A phenylalanine lay in the midst of the site on this target, a peptidylprolyl isomerase from Aphanomyces astaci (possibly a single domain of it), on a largely helical surface of mixed aliphatic and polar side chains. The binder was a 75-residue minibinder. All structures and binding effects described here were computed, and none was measured.

Target sequence: MELSKTIGEQSIVGVKVDLATQCKAQGNEAFKSKEFRRAEGYYKKGLQFLEAPQTCQYSQEELMTVGPVLATLHVNIAACCLQGSTVDSAKCILHCTQAIKHDPLNVKAWYRRSQAFMKQKEFALAKDDVTHALGLDQQPSTSIVTLRRHLVALQAASAKVKAAEIASFQHIFRS

Starting binder: MSPPDREEREILDELQAVLQELIQKEPDDEAARQRLKARFEALRARFENRQPGEDAELTRSVEEHIEFLEALLKN

Here is the predicted structure of the unmutated complex.
Amino acid sequence: MELSKTIGEQSIVGVKVDLATQCKAQGNEAFKSKEFRRAEGYYKKGLQFLEAPQTCQYSQEELMTVGPVLATLHVNIAACCLQGSTVDSAKCILHCTQAIKHDPLNVKAWYRRSQAFMKQKEFALAKDDVTHALGLDQQPSTSIVTLRRHLVALQAASAKVKAAEIASFQHIFRS
Amino acid sequence: MSPPDREEREILDELQAVLQELIQKEPDDEAARQRLKARFEALRARFENRQPGEDAELTRSVEEHIEFLEALLKN
Repeated sequence: MELSKTIGEQSIVGVKVDLATQCKAQGNEAFKSKEFRRAEGYYKKGLQFLEAPQTCQYSQEELMTVGPVLATLHVNIAACCLQGSTVDSAKCILHCTQAIKHDPLNVKAWYRRSQAFMKQKEFALAKDDVTHALGLDQQPSTSIVTLRRHLVALQAASAKVKAAEIASFQHIFRS
Repeated sequence: MSPPDREEREILDELQAVLQELIQKEPDDEAARQRLKARFEALRARFENRQPGEDAELTRSVEEHIEFLEALLKN
């Protein structure tokens, strides 16, 4: 096996994190191969390792390690929901919301939830989330350029829907 | 390390091996799942019938791994 530097044994929390990290790696390999359902399966398996048993409670110190891993797994599931021919925006929103709960500093979680809200034409909610993502300091995984491009697209889509509503309203009153 | 502590360590190592194999098996390989479940149940029985060791942290770790595997292998 591998060399241990301590006379103790690895804690159960450490075991769970290691297993979940291996699941994340397996999911990432499937995602790169565009096998999004298979990738999602591995990410969910990682969540199961971290959440079992149902009576499991993490200390505040343990949550500093476990929380970001839970958030990353949820964000990766959300990314799977945005792929393919049929986007599941509702599922994406649920997982991004869980990711934000576990790690509110996860820029990708806010960004992907904004994308999902935009798909649902919930433009105010989408704007709130991308604005929050833009306001977060230290964004190592998502560039400001990507977030600003998304905000511009969101504003354009919102304006298009508003213009269509005005035209429909004018038609009703002419008849 | 006392002989009972050594026994608990051996059980812990085997429980961790079961966890690693559980990751490596294909999701729908039910035969592999049942073999791993049987290995786990034997390890749980071996722990329950053991001479208790003196290392309380080791014993707690084994108990935590057993609880974890029970949840993972529950149908």

The binder began with its first helix against target Leu19, Gln22, Lys45 and that phenylalanine, Phe49. Its third helix covered target Ile12, Lys16, Leu19, Phe49, Ala52 and Pro53. Each mutant was made from the running best, initially this design.

Binder Leu19, in the first helix, rested against the target's own Leu19 and was changed to Thr. Relative to the running best, this made a far poorer predicted binder. No reliable docking emerged, perhaps because threonine is too short and polar to cover a leucine.

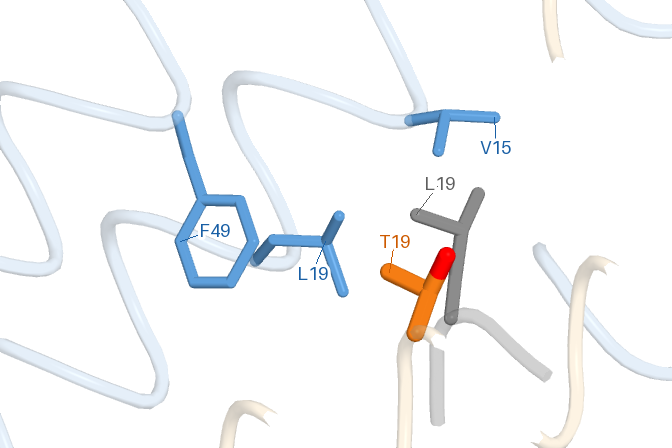
Binder Leu19 to Thr beside target Val15, Leu19 and Phe49, with the old side chain gray, the new one orange and target residues blue. Throughout, dashed lines are the polar contacts of just the one model drawn; the text follows the consensus of the predictions, so the two can differ.

Glu67 to Asp shortened a third-helix side chain that leaned on target Pro53. The predicted effect on binding was neutral. Aspartate made no lasting contact, which suggested that this touch on the proline was worth little. Glutamate stayed.

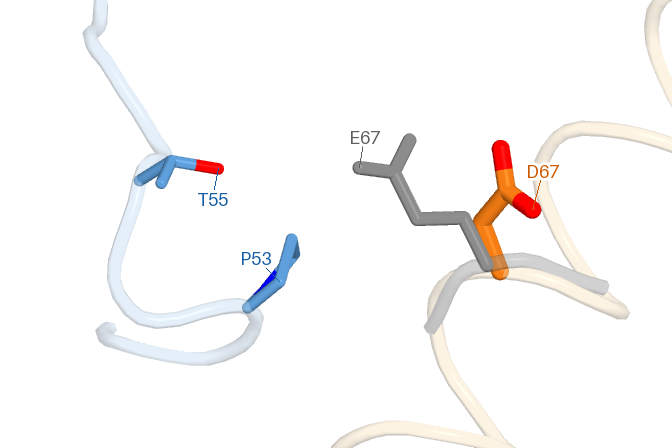
Binder Glu67 to Asp near target Pro53 and Thr55.

Ile23 to Glu came together with Glu64 to Trp. Binder Ile23, in the first helix, had met target Leu19, Gln22 and Phe49, its backbone hydrogen-bonded to Lys45, while binder Glu64, in the third, had touched target Ile12. The expected effect on affinity was severely detrimental, and the complex became uncertain. A carboxylate among hydrophobic groups could be costly, but either replacement might have been responsible.

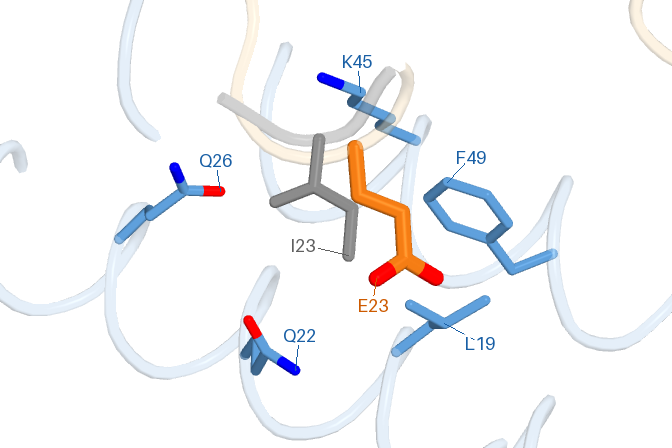
Binder Ile23 to Glu, laid onto the earlier pose, with target Leu19, Gln22, Lys45 and Phe49.

Gln16 to Asp was paired with Phe68 to Met. Binder Gln16, in the first helix, had no regular partner, whereas Phe68, in the third, nestled among target Ile12, Lys16, Leu19, Phe49 and Ala52. The pair made a much weaker binder in the prediction, with no well-defined placement. Loss of the ring seemed the likelier cause, though neither replacement was tested alone.

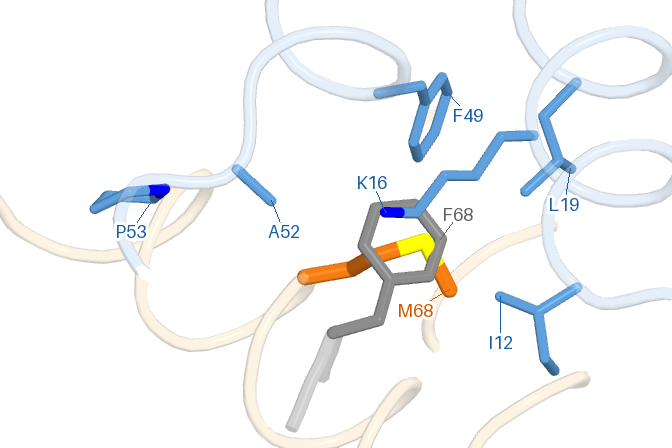
Binder Phe68 to Met among target Ile12, Lys16, Leu19, Phe49 and Ala52.

Glu14 to Gln and Lys25 to Ala altered a first-helix residue with no stable target contact and a binder loop residue that grazed target Lys45. The computed verdict was favorable, and this mutant became the running best. Gln14 still had no partner, but the backbone of Ala25 hydrogen-bonded to target Lys45. Removing a positive charge beside that lysine may have let the loop settle, although the credit could not be divided between the replacements.

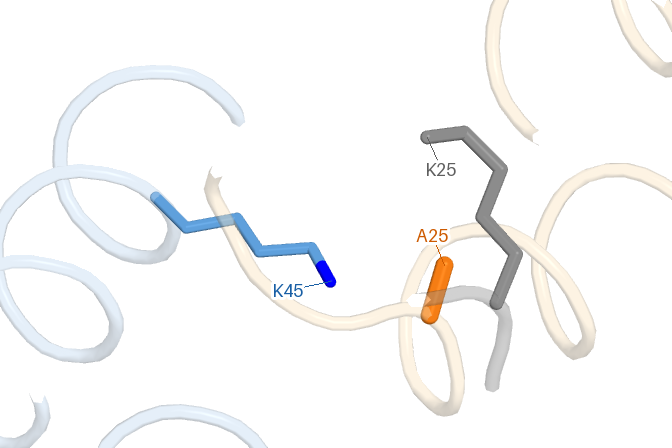
Binder Lys25 to Ala beside target Lys45.

Leu19 to Ala trimmed the binder side chain facing target Leu19 to a methyl group. Predicted affinity suffered greatly. Alanine only brushed the target leucine, and although binder Gln20 gained a hydrogen bond to target Gln22, the backbone of binder Ile23 lost its bond to target Lys45. Hydrophobic bulk here apparently helped to seat the helix.

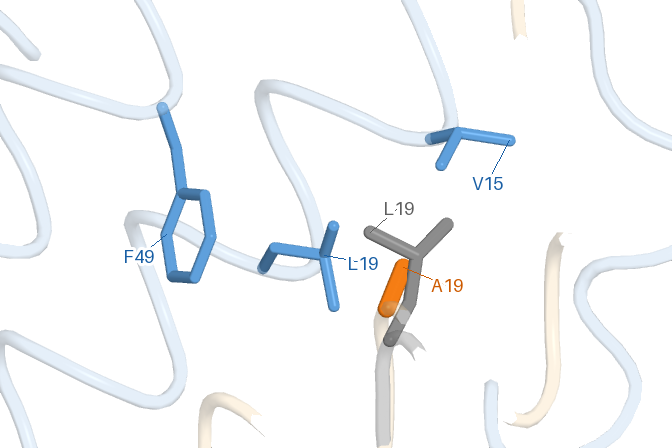
Binder Leu19 to Ala with target Val15, Leu19 and Phe49.

Phe68 to Tyr added a hydroxyl to the binder ring lying among target Ile12, Leu19, Phe49 and their neighbors. The mutant was predicted to bind about as well as the running best and was not kept. Tyrosine preserved the packing and hydrogen-bonded to the backbone of target Phe49, a gain that may only have repaid the cost of stripping water from the hydroxyl.

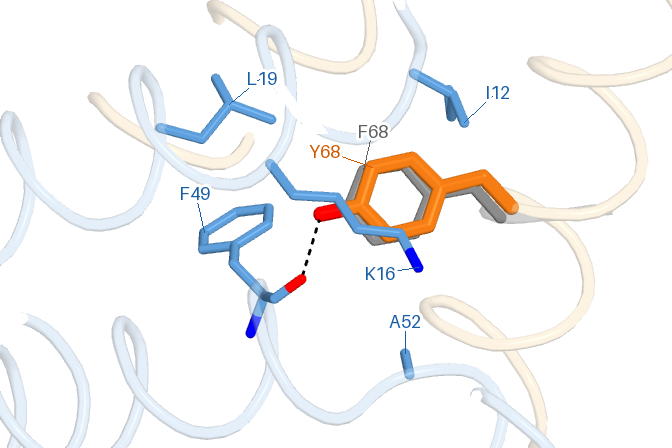
Binder Phe68 to Tyr with target Ile12, Lys16, Leu19, Phe49 and Ala52.

Leu19 to Arg put a long, charged side chain where the binder had touched target Leu19. The prediction came out strongly unfavorable, and the binder could not be placed with confidence. Length alone seemed insufficient, presumably because a guanidinium group is a poor partner for a nonpolar surface.

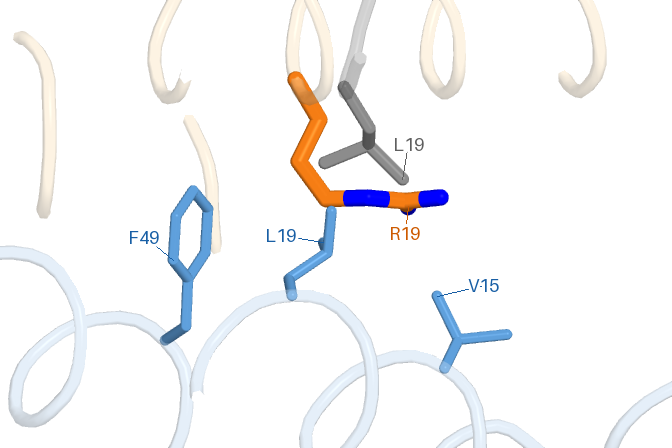
Binder Leu19 to Arg with target Val15, Leu19 and Phe49.

Glu64 to Lys reversed the charge of a binder residue lying against target Ile12. The effect on modelled affinity was highly detrimental. Lysine still lay against Ile12, so the contacts did not explain the loss; less suitable electrostatics was one possibility.

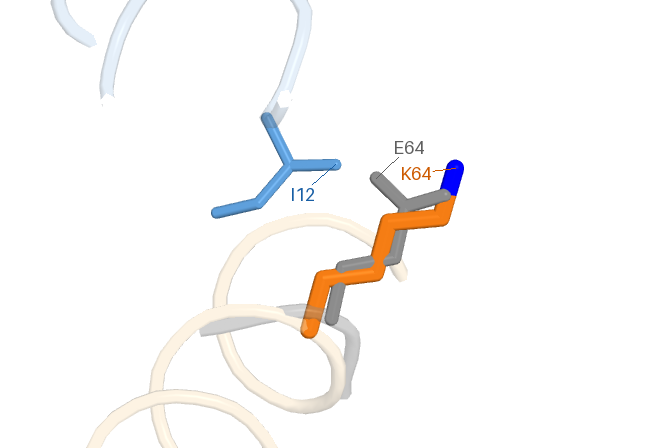
Binder Glu64 to Lys beside target Ile12.

Phe68 to Ala removed the binder ring that spanned the patch from target Ile12 to Ala52. This gave a far poorer predicted binder, with no convincing bound arrangement. A methyl group probably left most of that patch uncovered.

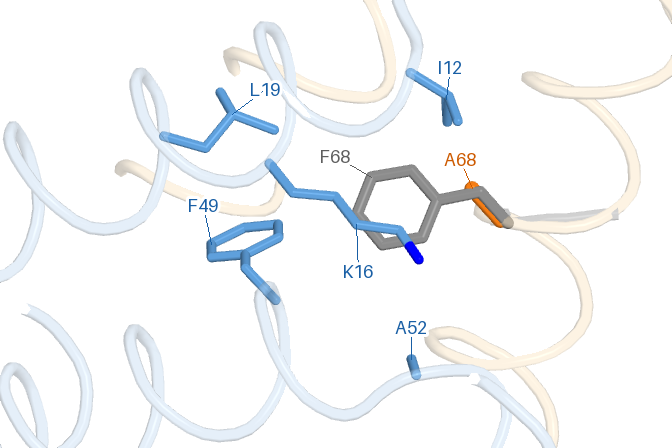
Binder Phe68 to Ala, laid onto the earlier pose, with target Ile12, Leu19, Phe49 and Ala52.

Leu19 to Met and Phe68 to Trp changed two binder residues that shared target Leu19 as a neighbor. The computed call was unfavorable. Methionine kept that contact, while tryptophan retained the old ring's partners, reached target Val15 and hydrogen-bonded to the backbone of target Phe49. This mutant alone could not show which replacement carried the cost.

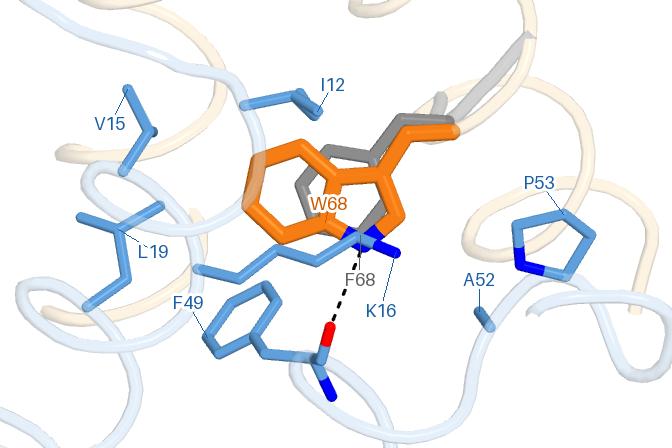
Binder Phe68 to Trp in the double mutant, with target Ile12, Val15, Leu19 and Phe49.

Phe68 to Trp was then made alone, enlarging the ring beside target Leu19 and Phe49. Expected affinity fell. The same added contacts appeared, so they did not account for the decline; the larger indole may have fitted less comfortably. Tryptophan could therefore explain the preceding result, and methionine at binder position 19 may have been tolerated.

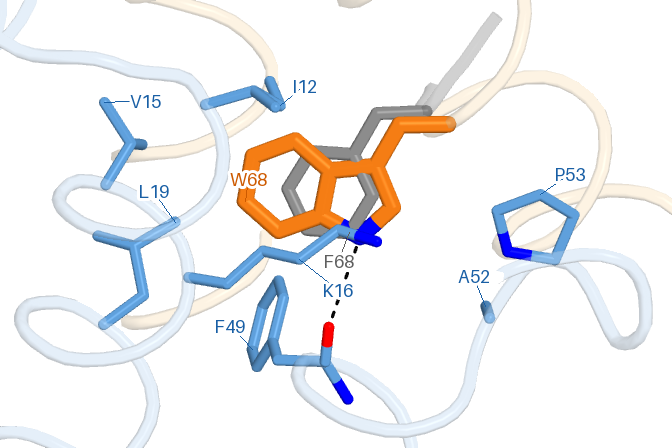
Binder Phe68 to Trp alone, with target Ile12, Val15, Leu19 and Phe49.

Pro27 to Tyr accompanied Phe68 to Val. The binder's loop proline had rested on target Gly41 and Tyr42, and its phenylalanine on the patch around target Phe49. The mutant was modelled as a much poorer binder and found no dependable position. Losing the ring was a plausible cause, but a looser, bulkier loop could also have contributed.

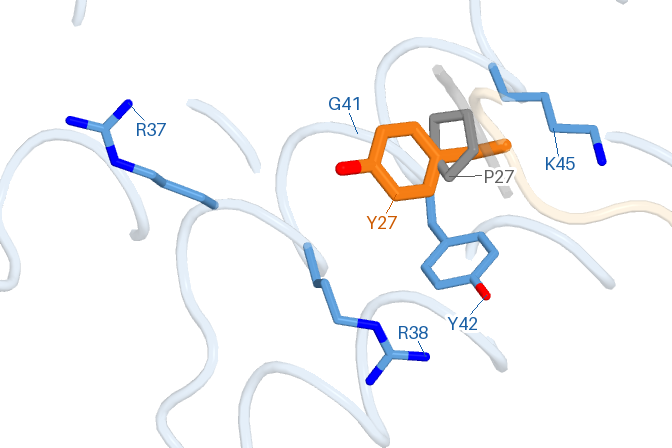
Binder Pro27 to Tyr near target Arg38, Gly41, Tyr42 and Lys45.

Gln24 to Arg changed a residue at the end of the binder's first helix that lightly touched target Gln26 and Lys45. The prediction was favorable, and arginine joined the running best. It merely skimmed target Gln26, leaving the gain without a clear structural explanation.

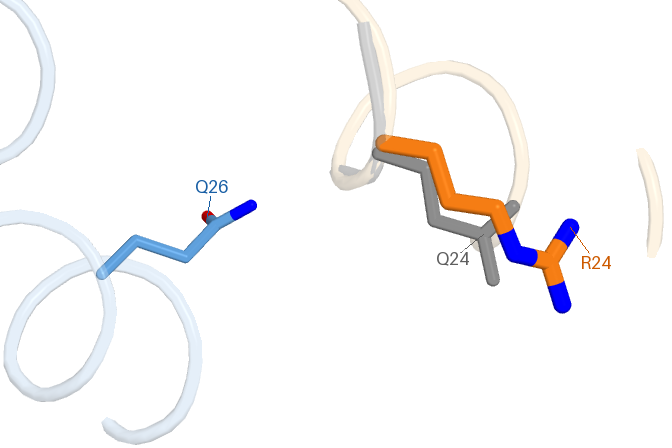
Binder Gln24 to Arg beside target Gln26.

Arg9 to Ser lay earlier in that helix, at a position without persistent target contact. The expected effect on affinity was detrimental. Serine made no steady contact either, so any cause was probably indirect, such as its weaker helix preference or the lost charge.

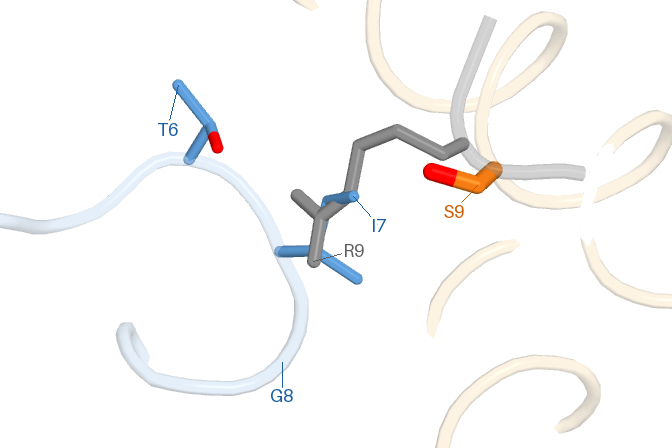
Binder Arg9 to Ser with target Thr6, Ile7 and Gly8.

Ile23 to Met replaced the binder side chain against target Leu19, Gln22 and Phe49, where backbone hydrogen bonds now reached both Gln26 and Lys45. It made a far better predicted binder and was carried forward. Methionine kept the packing and the Lys45 bond, but not the Gln26 bond. Target Tyr42 exchanged a hydrogen bond with binder Glu26 for one with the backbone of binder Arg24, and binder Ala71 left target Ala52. Shedding isoleucine's beta branch may have let the helix end sit more easily.

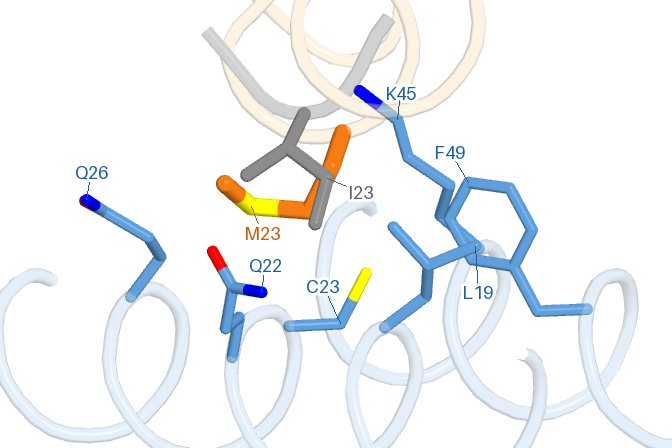
Binder Ile23 to Met among target Leu19, Gln22, Gln26, Lys45 and Phe49.

Met23 to Ala cut back that same side chain facing target Leu19, Gln22 and Phe49. The computed effect was neutral, and methionine stayed. Alanine packed only against target Phe49, with backbone bonds to Gln26 and Lys45, and target Tyr42 returned to binder Glu26. Since so small a residue did about as well, the earlier gain more likely came from removing isoleucine than from methionine's reach or the Tyr42 exchange.

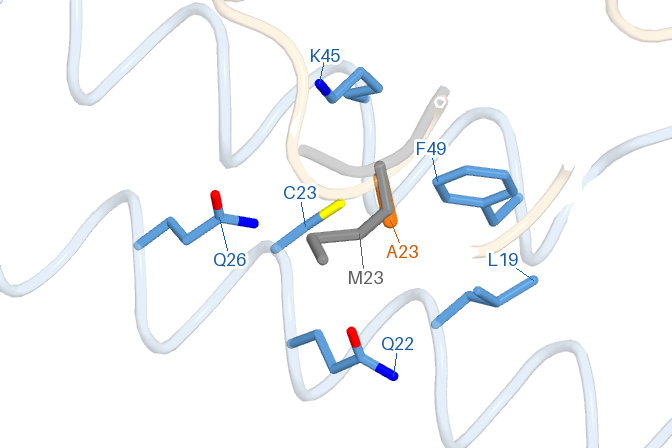
Binder Met23 to Ala among target Leu19, Gln22, Gln26, Lys45 and Phe49.

Phe68 to Ile offered an aliphatic substitute for the binder ring among target Ile12, Lys16, Leu19, Phe49 and Ala52. Predicted affinity dropped steeply. The binder shifted, bringing Ile68 against target Ile7, Ile12 and Val15, while binder Leu19 left target Leu19 for Leu3. Hydrophobicity without a flat ring appeared unable to hold the original register.

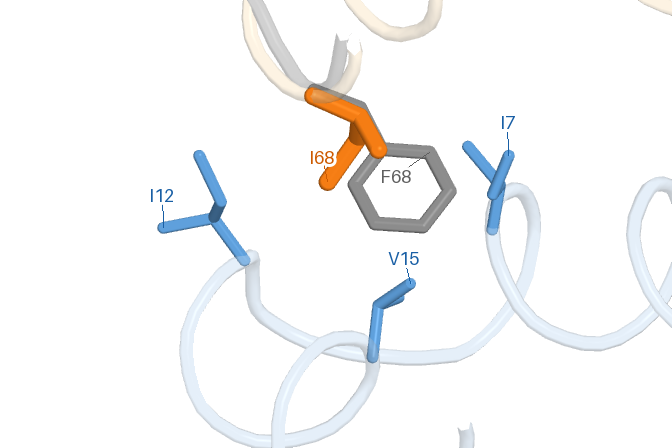
Binder Phe68 to Ile, with the old binder laid onto the new pose, beside target Ile7, Ile12 and Val15.

The best design overall carried Glu14 to Gln, Ile23 to Met, Gln24 to Arg and Lys25 to Ala. It was predicted to bind far better than the start, with a confidently modelled interface.

Final binder: MSPPDREEREILDQLQAVLQELMRAEPDDEAARQRLKARFEALRARFENRQPGEDAELTRSVEEHIEFLEALLKN

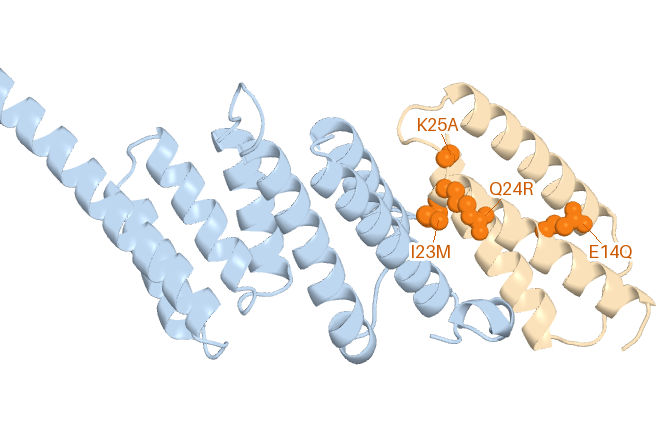
The final complex, with the target pale blue, the binder pale orange and side chains that differ from the start as orange spheres.

The predictions favored a binder that covered the hydrophobic patch around target Leu19 and Phe49 from two helices. Binder position 68 needed phenylalanine or tyrosine; tryptophan was poorer, and alanine and isoleucine far poorer. Position 19 suited leucine, possibly methionine, and rejected the small, polar and charged residues tried. Position 23 preferred methionine or alanine to beta-branched isoleucine.

Around that core, the favored design offered target Lys45 the backbone of binder Leu22, Met23 and Ala25, paired binder Glu26 with target Arg38 in a salt bridge, and laid binder Pro27 on target Gly41 and Tyr42. The predictions also favored arginine at binder positions 9 and 24, and argued against lysine in place of Glu64. Extra contacts alone were no assurance of better predicted binding.